# Side chains at the interface: a minibinder for Norphogenetic protein

The target is Norphogenetic protein, from Alphaproteobacteria: MIVASGPSAGGVPIEMARGRAKVIAINNSWELAPWADILFACDAKWWDRHQGCPDFEGLKLCIEKPACKRWGVGHVTCMKPDDRFFHEPKGTVGWGGNSGFHCLNLGVQFGVKRILLVGYDMHIKNGLHWHGSHLSGLNNPTAGNAERWRKSLDAAHKEIAKTGVEVLNCSPISALQKYPKAVFEDVI

Our starting design is a minibinder of 67 residues: MSEEERRYRVRLRGKKGERGELRFVKVGNRVRLESADEEAKKLSSPRQLRIYKEILREHPEFFEEIE

Folding the sequences together gives this model.
């Protein structure tokens, strides 16, 4: 299971995965899954702000070597700015523009049969949860960023299909189109 | 043929900036804790050691290899 920081993650009973699945938590979503096996945060600033996240007992991973050395965090090689999905070498991932992509790439490399996605909302809420009136002539530029992330994740489904790994989207709200939606409680 | 021994270091950080070091040895598909300094003994838990051994066994690429 991969728990990203999308707002819908809080509505999923992810504690049911404890003892049933290996868990990767992304950034602050480790607070929802403190028992996770892996905490991934790509930015050195995240690790510095959280002082190396000492309350997390699992394996900690980052793509930036200085933060890895400073905090004793494991290193993942990221082929920035290449958005391809990497099967080899293990521990090398594509950029995709987001940590959800990095962790999906890692998850497939682990050779598991099934991956459950939680919190993969991909900023659809920004485009759908706008509370002010649309002022005349205003666009919603944050939708463009969310669309970039959605596209990179959805494009990866072809490479994932070659491996036979099943990816189920258990995010109650998600803009992802290429990963079958499932109710978390039914598939865990 | 004897299996190659590979050694890995895990650095631990406490809430007050305490620093500890765990060392693991991997021989083939087996992983064991080789040593822990005094701070690492205080900072680590049996659960954390189990997680590190399990992941290191199959995914050594995430760990700092040492001599």
């Amino acid at each position: 299971m991969i728990v990203a920081s999308g707002p819908s993650a809080g509505g999923v009973p992810i504690e049911m995965a404890r003892g049933r699945a290996k868990v990767i938590a992304i950034n602050n979503s480790w607070e929802l899954a403190p028992w996770a096996d892996i905490l991934f945060a790509c930015d050195a600033k995240w690790w510095d702000r959280h002082q190396g996240c000492p309350d997390f007992e699992g394996l900690k991973l980052c793509i930036e070597k200085p933060a890895c050395k400073r905090w004793g965090v494991g290193h993942v090689t990221c082929m920035k700015p290449d958005d391809r999905f990497f099967h080899e070498p293990k521990g090398t991932v594509g950029w995709g523009g987001n940590s959800g992509f990095h962790c999906l790439n890692l998850g497939v490399q682990f050779g598991v049969k099934r991956i459950l996605l939680v919190g993969y909302d991909m900023h659809i809420k920004n485009g759908l949860h706008w509370h002010g009136s649309h002022l005349s002539g205003l666009n919603n530029p944050t939708a463009g960023n969310a669309e970039r992330w959605r596209k990179s994740l959805d494009a990866a489904h072809k490479e994932i299909a070659k491996t036979g790994v099943e990816v189920l989207n258990c995010s109650p709200i998600s803009a992802l189109q290429k990963y079958p939606k499932a109710v978390f409680e039914d598939v865990i | 043929m004897s299996e190659e021994e590979r050694r890995y270091r895990v650095r631990l950080r406490g809430k007050k900036g305490e620093r500890g070091e765990l060392r693991f040895v991997k021989v083939g598909n087996r992983v064991r804790l080789e040593s822990a300094d005094e701070e690492a003994k205080k900072l680590s838990s049996p659960r954390q050691l189990r997680i590190y051994k399990e992941i290191l066994r199959e995914h050594p690429e995430f760990f700092e290899e040492i001599e």

The site on the target includes a loop from Pro54 to Gly58, which carries the acidic Asp55 and Glu57. Hydrophobic side chains come from strands (Ile38, Leu59, Leu61) and helices (Trp71, Leu106, Phe110).

Every structure and outcome here is computed, and none comes from a binding experiment. Each design adds mutations to the best design so far and is compared with it.

## Arg13Val/Glu58Asp

We begin with Arg13Val/Glu58Asp, which is predicted to bind far more tightly than the start. The starting design has no reliable placement on the target. Now Val13, on the binder's first strand, rests against the target's Trp71, while Asp58, on its second helix, makes no lasting contact. A small hydrophobic group plausibly suits that aromatic ring, though we cannot separate the two mutations. Both carry forward.

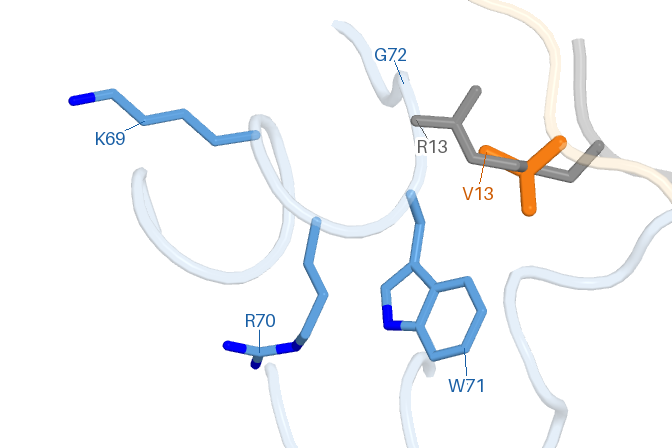
Arg13Val beside the target's Lys69, Arg70, Trp71 and Gly72, with the old side chain gray, the new one orange and target residues blue. Only one of the repeated predictions is pictured each time, with dashes for its possible hydrogen bonds; a bond that most other predictions lack is treated as absent in the text.

## Ser45Arg/Phe63Ile

With Ser45Arg/Phe63Ile, predicted affinity is far lower. In the binder's loops, Ser45 hydrogen-bonds to the target's Glu57, and Phe63 lies against the target's Leu59. The variant cannot be placed with confidence, so we can only suspect that arginine is too bulky, or that isoleucine replaces the ring poorly. We keep neither.

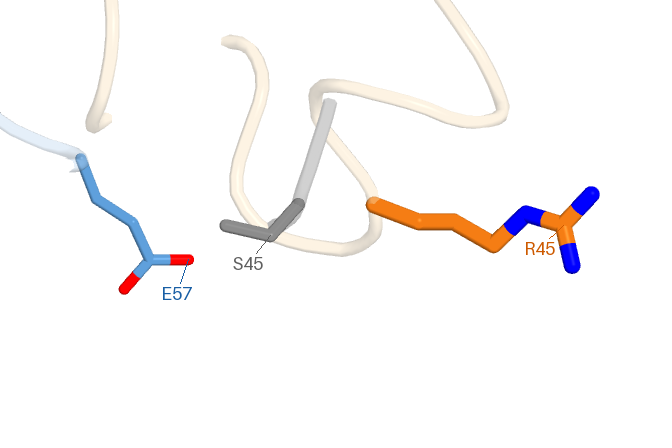
Ser45Arg, laid onto the earlier design's pose, near the target's Glu57.

## Lys42Pro/Gln48Arg

Lys42Pro/Gln48Arg is expected to be a much weaker binder, and we set it aside. Before mutation, Lys42 in the binder's first helix has no regular partner, and Gln48 in the second leans on the target's Glu57. Afterwards, no dependable binding mode emerges. Proline lacks the backbone hydrogen that helices use, so it may disturb the binder's fold.

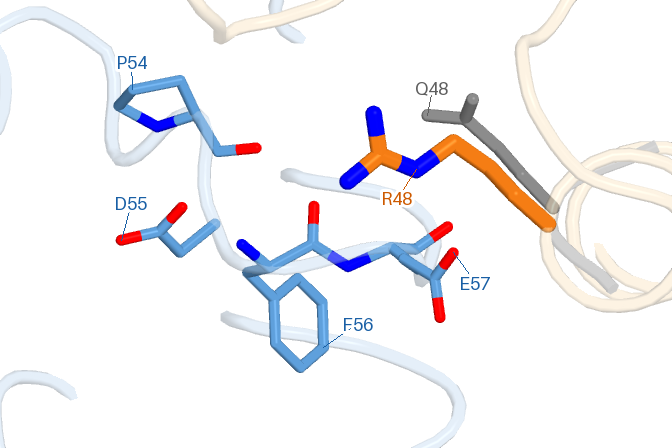
Gln48Arg, superimposed on the earlier design's pose, with the target's Pro54 through Glu57.

## Gln48Asn/Glu61Asp

Gln48Asn/Glu61Asp is predicted to bind far more weakly. The binder's Gln48 reaches the target's Glu57, and its loop residue Glu61 sits against the target's Lys90 and Gly91. Each mutation keeps the functional group but removes a methylene. Lost reach is a reasonable guess, although the variant's position is too uncertain to check.

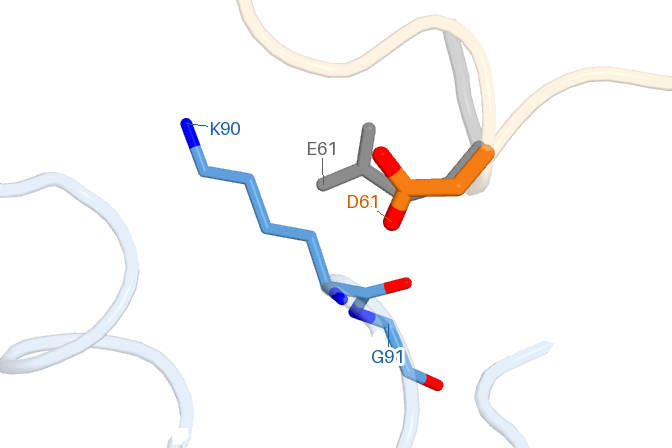
Glu61Asp next to the target's Lys90 and Gly91.

## Gln48Met/Phe62Tyr

For Gln48Met/Phe62Tyr, predicted affinity is much lower. The binder's Met48 still touches the target's Glu57. Its loop residue Tyr62, like the phenylalanine, meets the target's Leu59, Leu61, Val76, Leu106 and Phe110, and its Ile51 gains contact with the target's Asp37. These contacts don't explain the drop. One possibility is the cost of burying a hydroxyl in a hydrophobic patch.

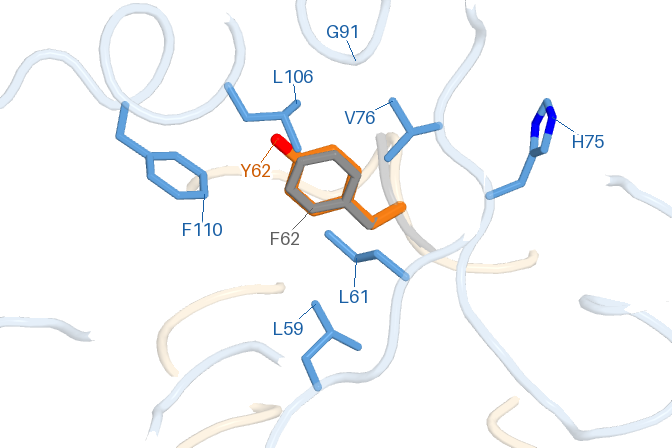
Phe62Tyr among the target's Leu59, Leu61, Val76, Leu106 and Phe110.

## Arg47Val/Ile55Val

The design with Arg47Val/Ile55Val is expected to be a far weaker binder. On the binder's second helix, Arg47 forms a salt bridge with the target's Glu57 and lies on the target's Trp35, hydrogen-bonding to its backbone. The binder's Ile55 covers the target's Ile38 and Leu59. The variant finds no convincing position. Valine is smaller than either residue and a poor helix former, and both properties could matter.

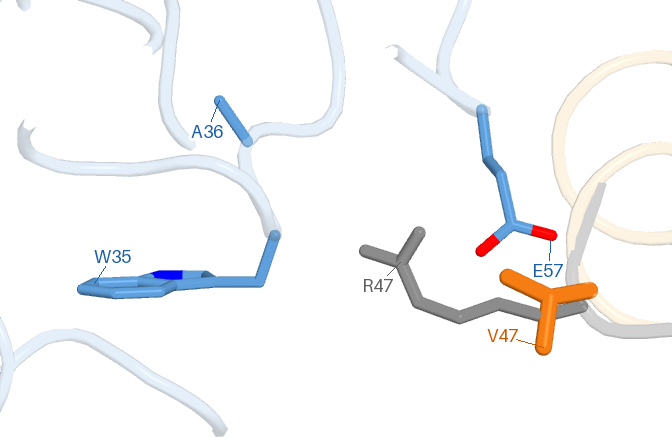
Arg47Val with the target's Trp35, Ala36 and Glu57.

## Lys15Phe/Phe62Trp

Lys15Phe/Phe62Trp is predicted to bind much more weakly. Lys15, in a binder loop, touches the target's Pro54 and pairs with its Asp55, while the binder's Phe62 occupies the hydrophobic patch. We have no trustworthy picture of the new contacts. Phenylalanine cannot form the salt bridge, however, and tryptophan may be too large for the patch.

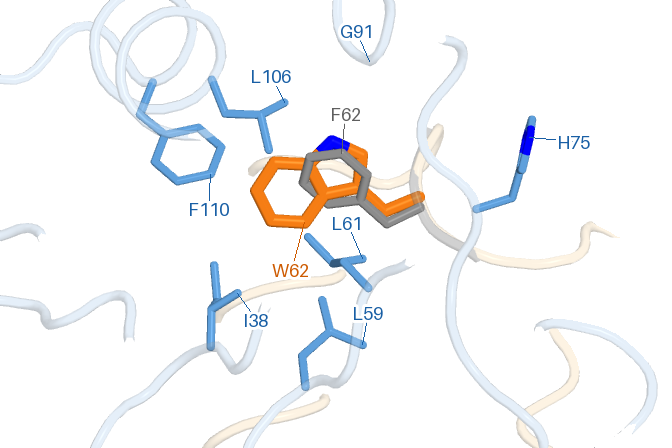
Phe62Trp, laid onto the earlier design's pose, amid the target's Ile38, Leu59, Leu61, Leu106 and Phe110.

## Lys15Ala/Phe62Pro

With Lys15Ala/Phe62Pro, predicted affinity is far lower. The binder's Ala15 still touches the target's Pro54 but loses the bridge to its Asp55. Of the target's hydrophobic patch, the new proline reaches only Leu61. These losses apparently outweigh new contacts from the binder's Gln48 and Ile51 to the target's Glu57 backbone and Asp37, respectively. Arg13Val/Glu58Asp remains the best design so far.

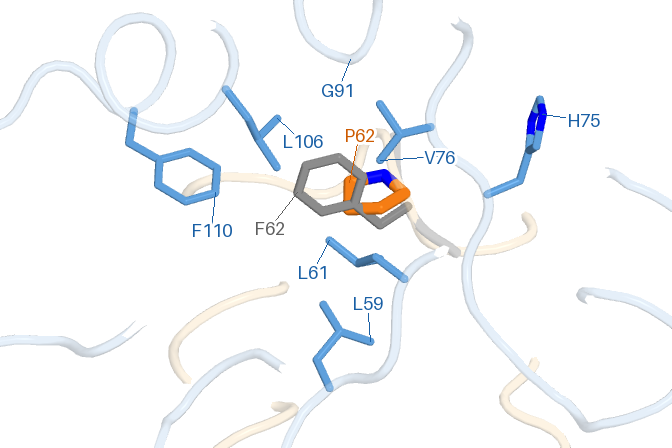
Phe62Pro and the target's Leu59, Leu61, Val76, Leu106 and Phe110.

## Arg11Thr/Gln48Arg

Arg11Thr/Gln48Arg is expected to be a stronger binder, and it becomes the best design so far. On the binder's first strand, Thr11 settles against the target's Gly72, which Arg11 only grazes. The binder's Arg48 keeps glutamine's contact with the target's Glu57 and adds hydrogen bonds to the target backbone at Phe56 and Glu57, despite the target's positive Lys60 nearby. Elsewhere, the binder's Arg19 and Tyr52 gain hydrogen bonds to the target backbone at Lys69 and Gly58, respectively, and its Ile51 meets the target's Asp37.

Arginine's long reach and hydrogen-bond donors suit a loop's backbone carbonyls, though either mutation could supply the gain. Since Gln48Arg also appears in Lys42Pro/Gln48Arg, the proline now looks the likelier cause of that loss.

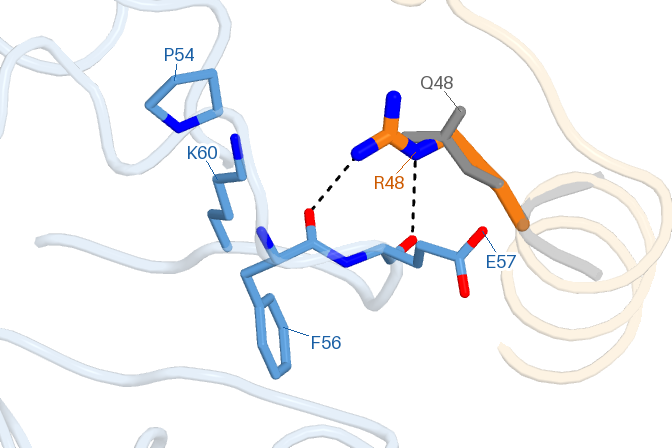
Gln48Arg alongside the target's Pro54, Phe56, Glu57 and Lys60.

## Lys15Arg/Arg47Asp

Lys15Arg/Arg47Asp leaves predicted affinity about the same and is not carried forward. The binder's Arg15 preserves lysine's contacts with the target's Pro54 and Asp55. Its Asp47 gives up the target's Trp35 and trades the salt bridge with the target's Glu57 for a like-charge encounter. The binder's Glu54 also comes near the target's acidic Asp37. The contacts would suggest a loss, so they don't explain this result; Arg47 appears replaceable, at least in this pairing.

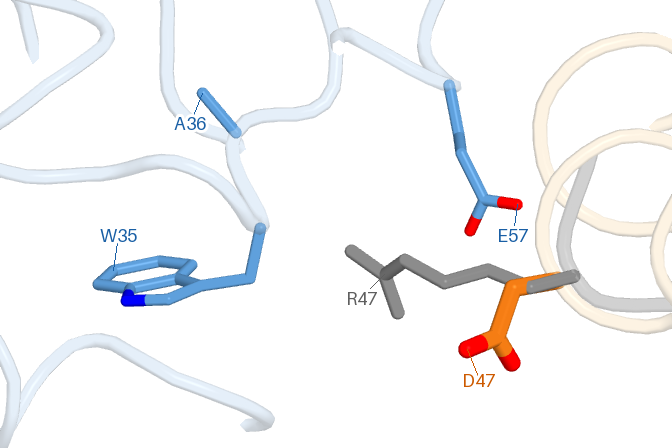
Arg47Asp near the target's Trp35, Ala36 and Glu57.

## Gly14His/Glu61His

Gly14His/Glu61His is predicted to bind more weakly. Gly14, on the binder's first strand, brushes the target's Pro54, whereas histidine there finds no stable partner. The binder's His61 stays against the target's Lys90 and Gly91. Meanwhile, the binder's Thr11 leaves the target's Gly72, and its Lys15 loses the bridge to the target's Asp55. Perhaps replacing glycine shifts the strand.

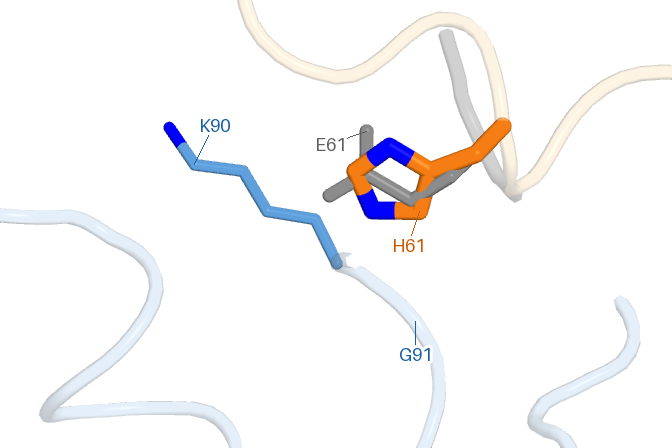
Glu61His beside the target's Lys90 and Gly91.

## Ser45Arg/Arg48Trp

For Ser45Arg/Arg48Trp, predicted affinity is much lower. The binder's Ser45 and Arg48 both hydrogen-bond to the target's Glu57, and Arg48 also holds the backbone of the target's Phe56. With both replaced, the arrangement of the complex is uncertain. Each design containing Ser45Arg has fared badly, which suggests limited room there, though we never see that mutation alone.

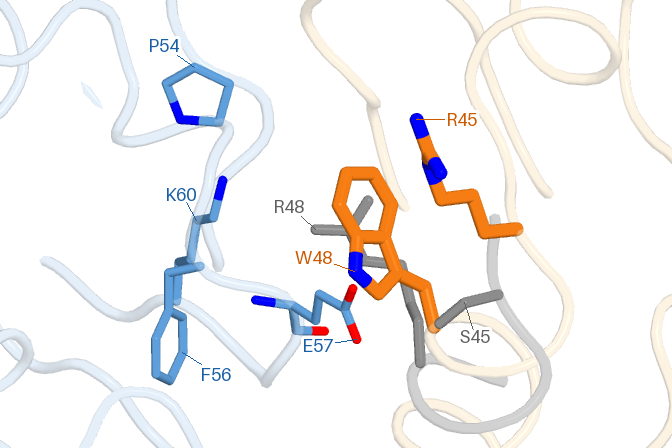
Ser45Arg/Arg48Trp with the target's Pro54, Phe56, Glu57 and Lys60.

## Arg47Tyr/Glu61Leu

Arg47Tyr/Glu61Leu is expected to be a far weaker binder. The binder's Tyr47 retains the hydrogen bond to the target's Trp35 backbone, but not the salt bridge to its Glu57. The binder's Leu61 only skims the target's His75, Pro89 and Lys90, and its Thr11 slips off the target's Gly72. New contacts from the binder's His59 and Phe62 to the target's Lys90 and Gly91 evidently don't compensate. Because Lys15Arg/Arg47Asp tolerates losing the same salt bridge, I suspect the leucine or tyrosine's bulk.

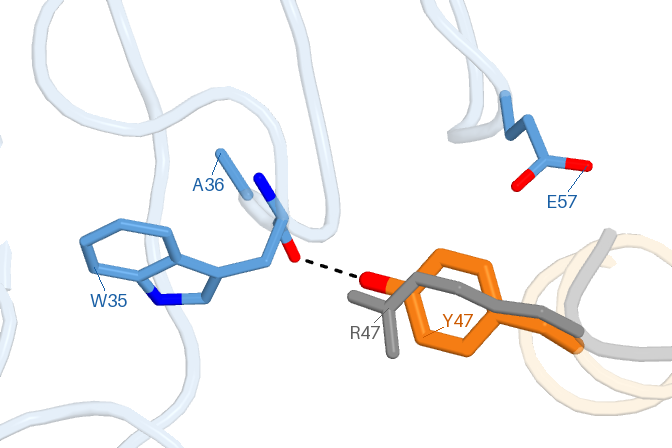
Arg47Tyr next to the target's Trp35, Ala36 and Glu57.

## Arg48Gln/Glu61Ile

With Arg48Gln/Glu61Ile, the design is predicted to bind more weakly. The binder's Gln48 hydrogen-bonds to the target backbone at Glu57 but no longer at Phe56, and its Ile61 hardly reaches the target's Lys90 and Gly91. The binder's Thr11 and Tyr52 also lose the target's Gly72 and Gly58, respectively. This fits a preference for arginine at 48, although isoleucine may share the blame.

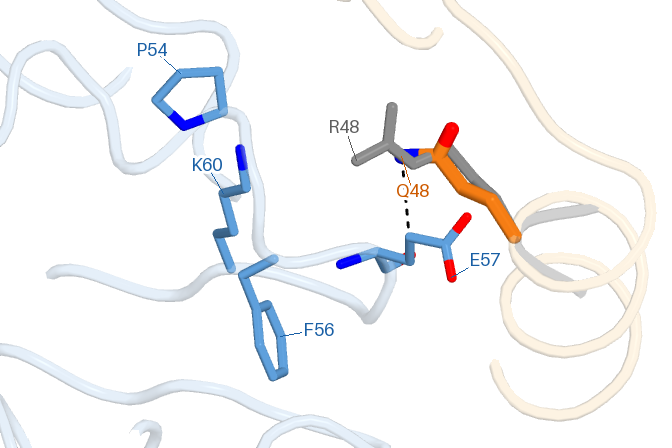
Arg48Gln by the target's Pro54, Phe56, Glu57 and Lys60.

## Arg48Asn/Ile51Phe

Arg48Asn/Ile51Phe has a far lower predicted affinity. Before mutation, Ile51 on the binder's second helix fits against the target's Asp37 and Gly58, a turn away from the binder's hydrogen-bonding Arg48. The variant has no well-defined placement. Asparagine may fall short of the target's backbone, and a phenyl ring may crowd the space that isoleucine fills.

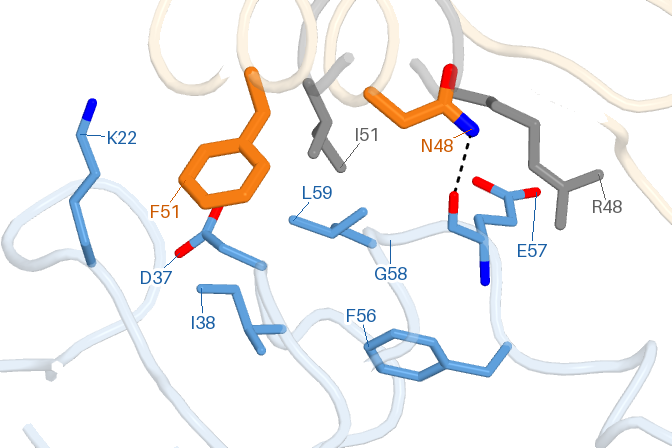
Arg48Asn/Ile51Phe with the target's Asp37, Ile38 and Phe56 through Leu59.

## Lys15Thr/Glu54Arg

Lys15Thr/Glu54Arg is expected to be a weaker binder. The binder's Thr15 keeps the target's Pro54 but cannot form a salt bridge with its Asp55. On the binder's second helix, Glu54 pairs with the target's Lys22; Arg54 instead pairs with the target's Asp37, and the binder's Asp58 takes over the lysine. The binder's Ile55 gains the target's Asp37, while its Thr11 loses the target's Gly72. The new salt bridges apparently do not repay what is lost.

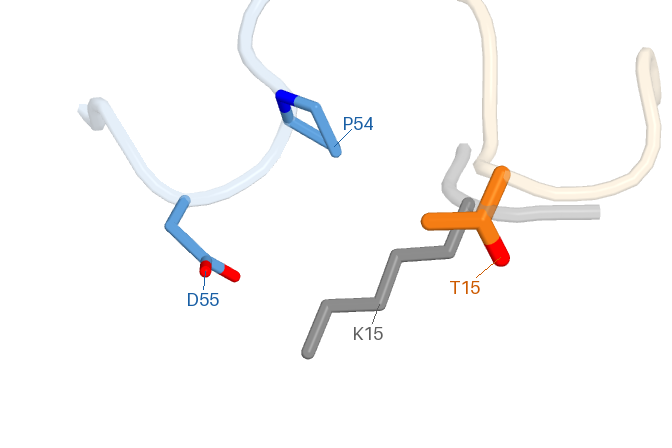
Lys15Thr beside the target's Pro54 and Asp55.

## Tyr52Val/Phe62Leu

Tyr52Val/Phe62Leu is predicted to bind about as tightly as the best design so far, which we keep. Tyr52, on the binder's second helix, lies over the target's Gly58 and Leu59 and hydrogen-bonds to the glycine; valine makes no persistent contact. The binder's Leu62 retains the target's Leu59, Leu61 and Phe110, but not its Val76 or Leu106. Leucine may cover enough of the patch, but the contacts don't explain why the losses cost so little.

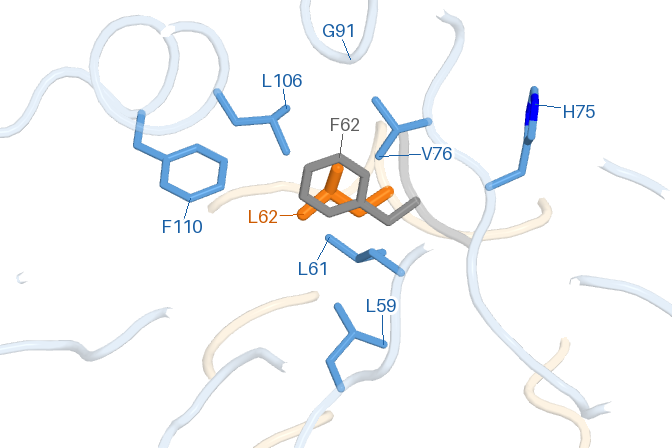
Phe62Leu among the target's Leu59, Leu61, Val76, Leu106 and Phe110.

## Ile51Thr/Asp58Tyr

With Ile51Thr/Asp58Tyr, predicted affinity is much lower. The binder's Thr51 only grazes the target's Asp37 and Gly58, and its Ile55 loses the target's Ile38. Binder position 58 has no consistent partner as either aspartate or tyrosine. That points to the smaller, more polar threonine loosening the helix's fit, although an indirect effect of tyrosine remains possible.

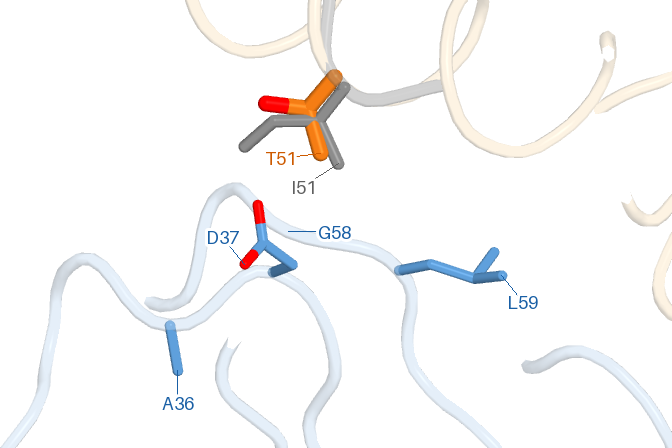
Ile51Thr near the target's Ala36, Asp37, Gly58 and Leu59.

## Arg11Thr/Arg13Val/Gln48Arg/Glu58Asp

The best design overall carries Arg11Thr/Arg13Val/Gln48Arg/Glu58Asp. It is predicted to bind far more tightly than the start, and its interface is modelled with confidence.

Here is its sequence: MSEEERRYRVTLVGKKGERGELRFVKVGNRVRLESADEEAKKLSSPRRLRIYKEILRDHPEFFEEIE

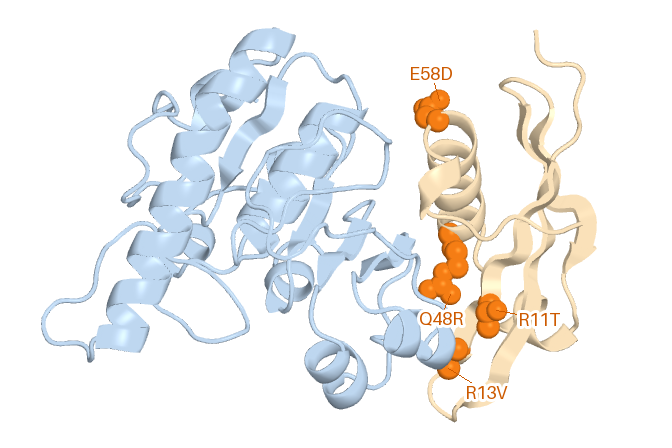
The whole final complex, with the target pale blue, the binder pale orange and side chains that differ from the start as orange spheres.

So what does this target want? Because the mutations come in pairs, preferences at single positions are inferences. The predictions favor hydrophobic side chains of suitable size: valine at binder position 13 for the target's Trp71, and isoleucines at binder positions 51 and 55 for the target surface spanning Asp37, Ile38, Gly58 and Leu59. At binder position 62, phenylalanine suits the hydrophobic patch and leucine appears tolerated, whereas designs with tyrosine, tryptophan or proline fare much worse.

Along the target's acidic loop, the predictions favor a binder with lysine or arginine at 15, a small hydrogen-bonding serine at 45, and arginine at 48 to reach the backbone. Threonine at binder position 11 sits well against the target's Gly72, and every design replacing the binder's Glu61, beside the target's Lys90 and Gly91, loses ground.

The predictions argue against proline in the binder's first helix, bulk at its positions 14 and 45, and aromatic or small polar residues at 51. We should also avoid judging a residue by its contacts alone: the binder's Arg47 and Tyr52 both look well engaged, yet each is replaced in a design whose predicted affinity hardly changes.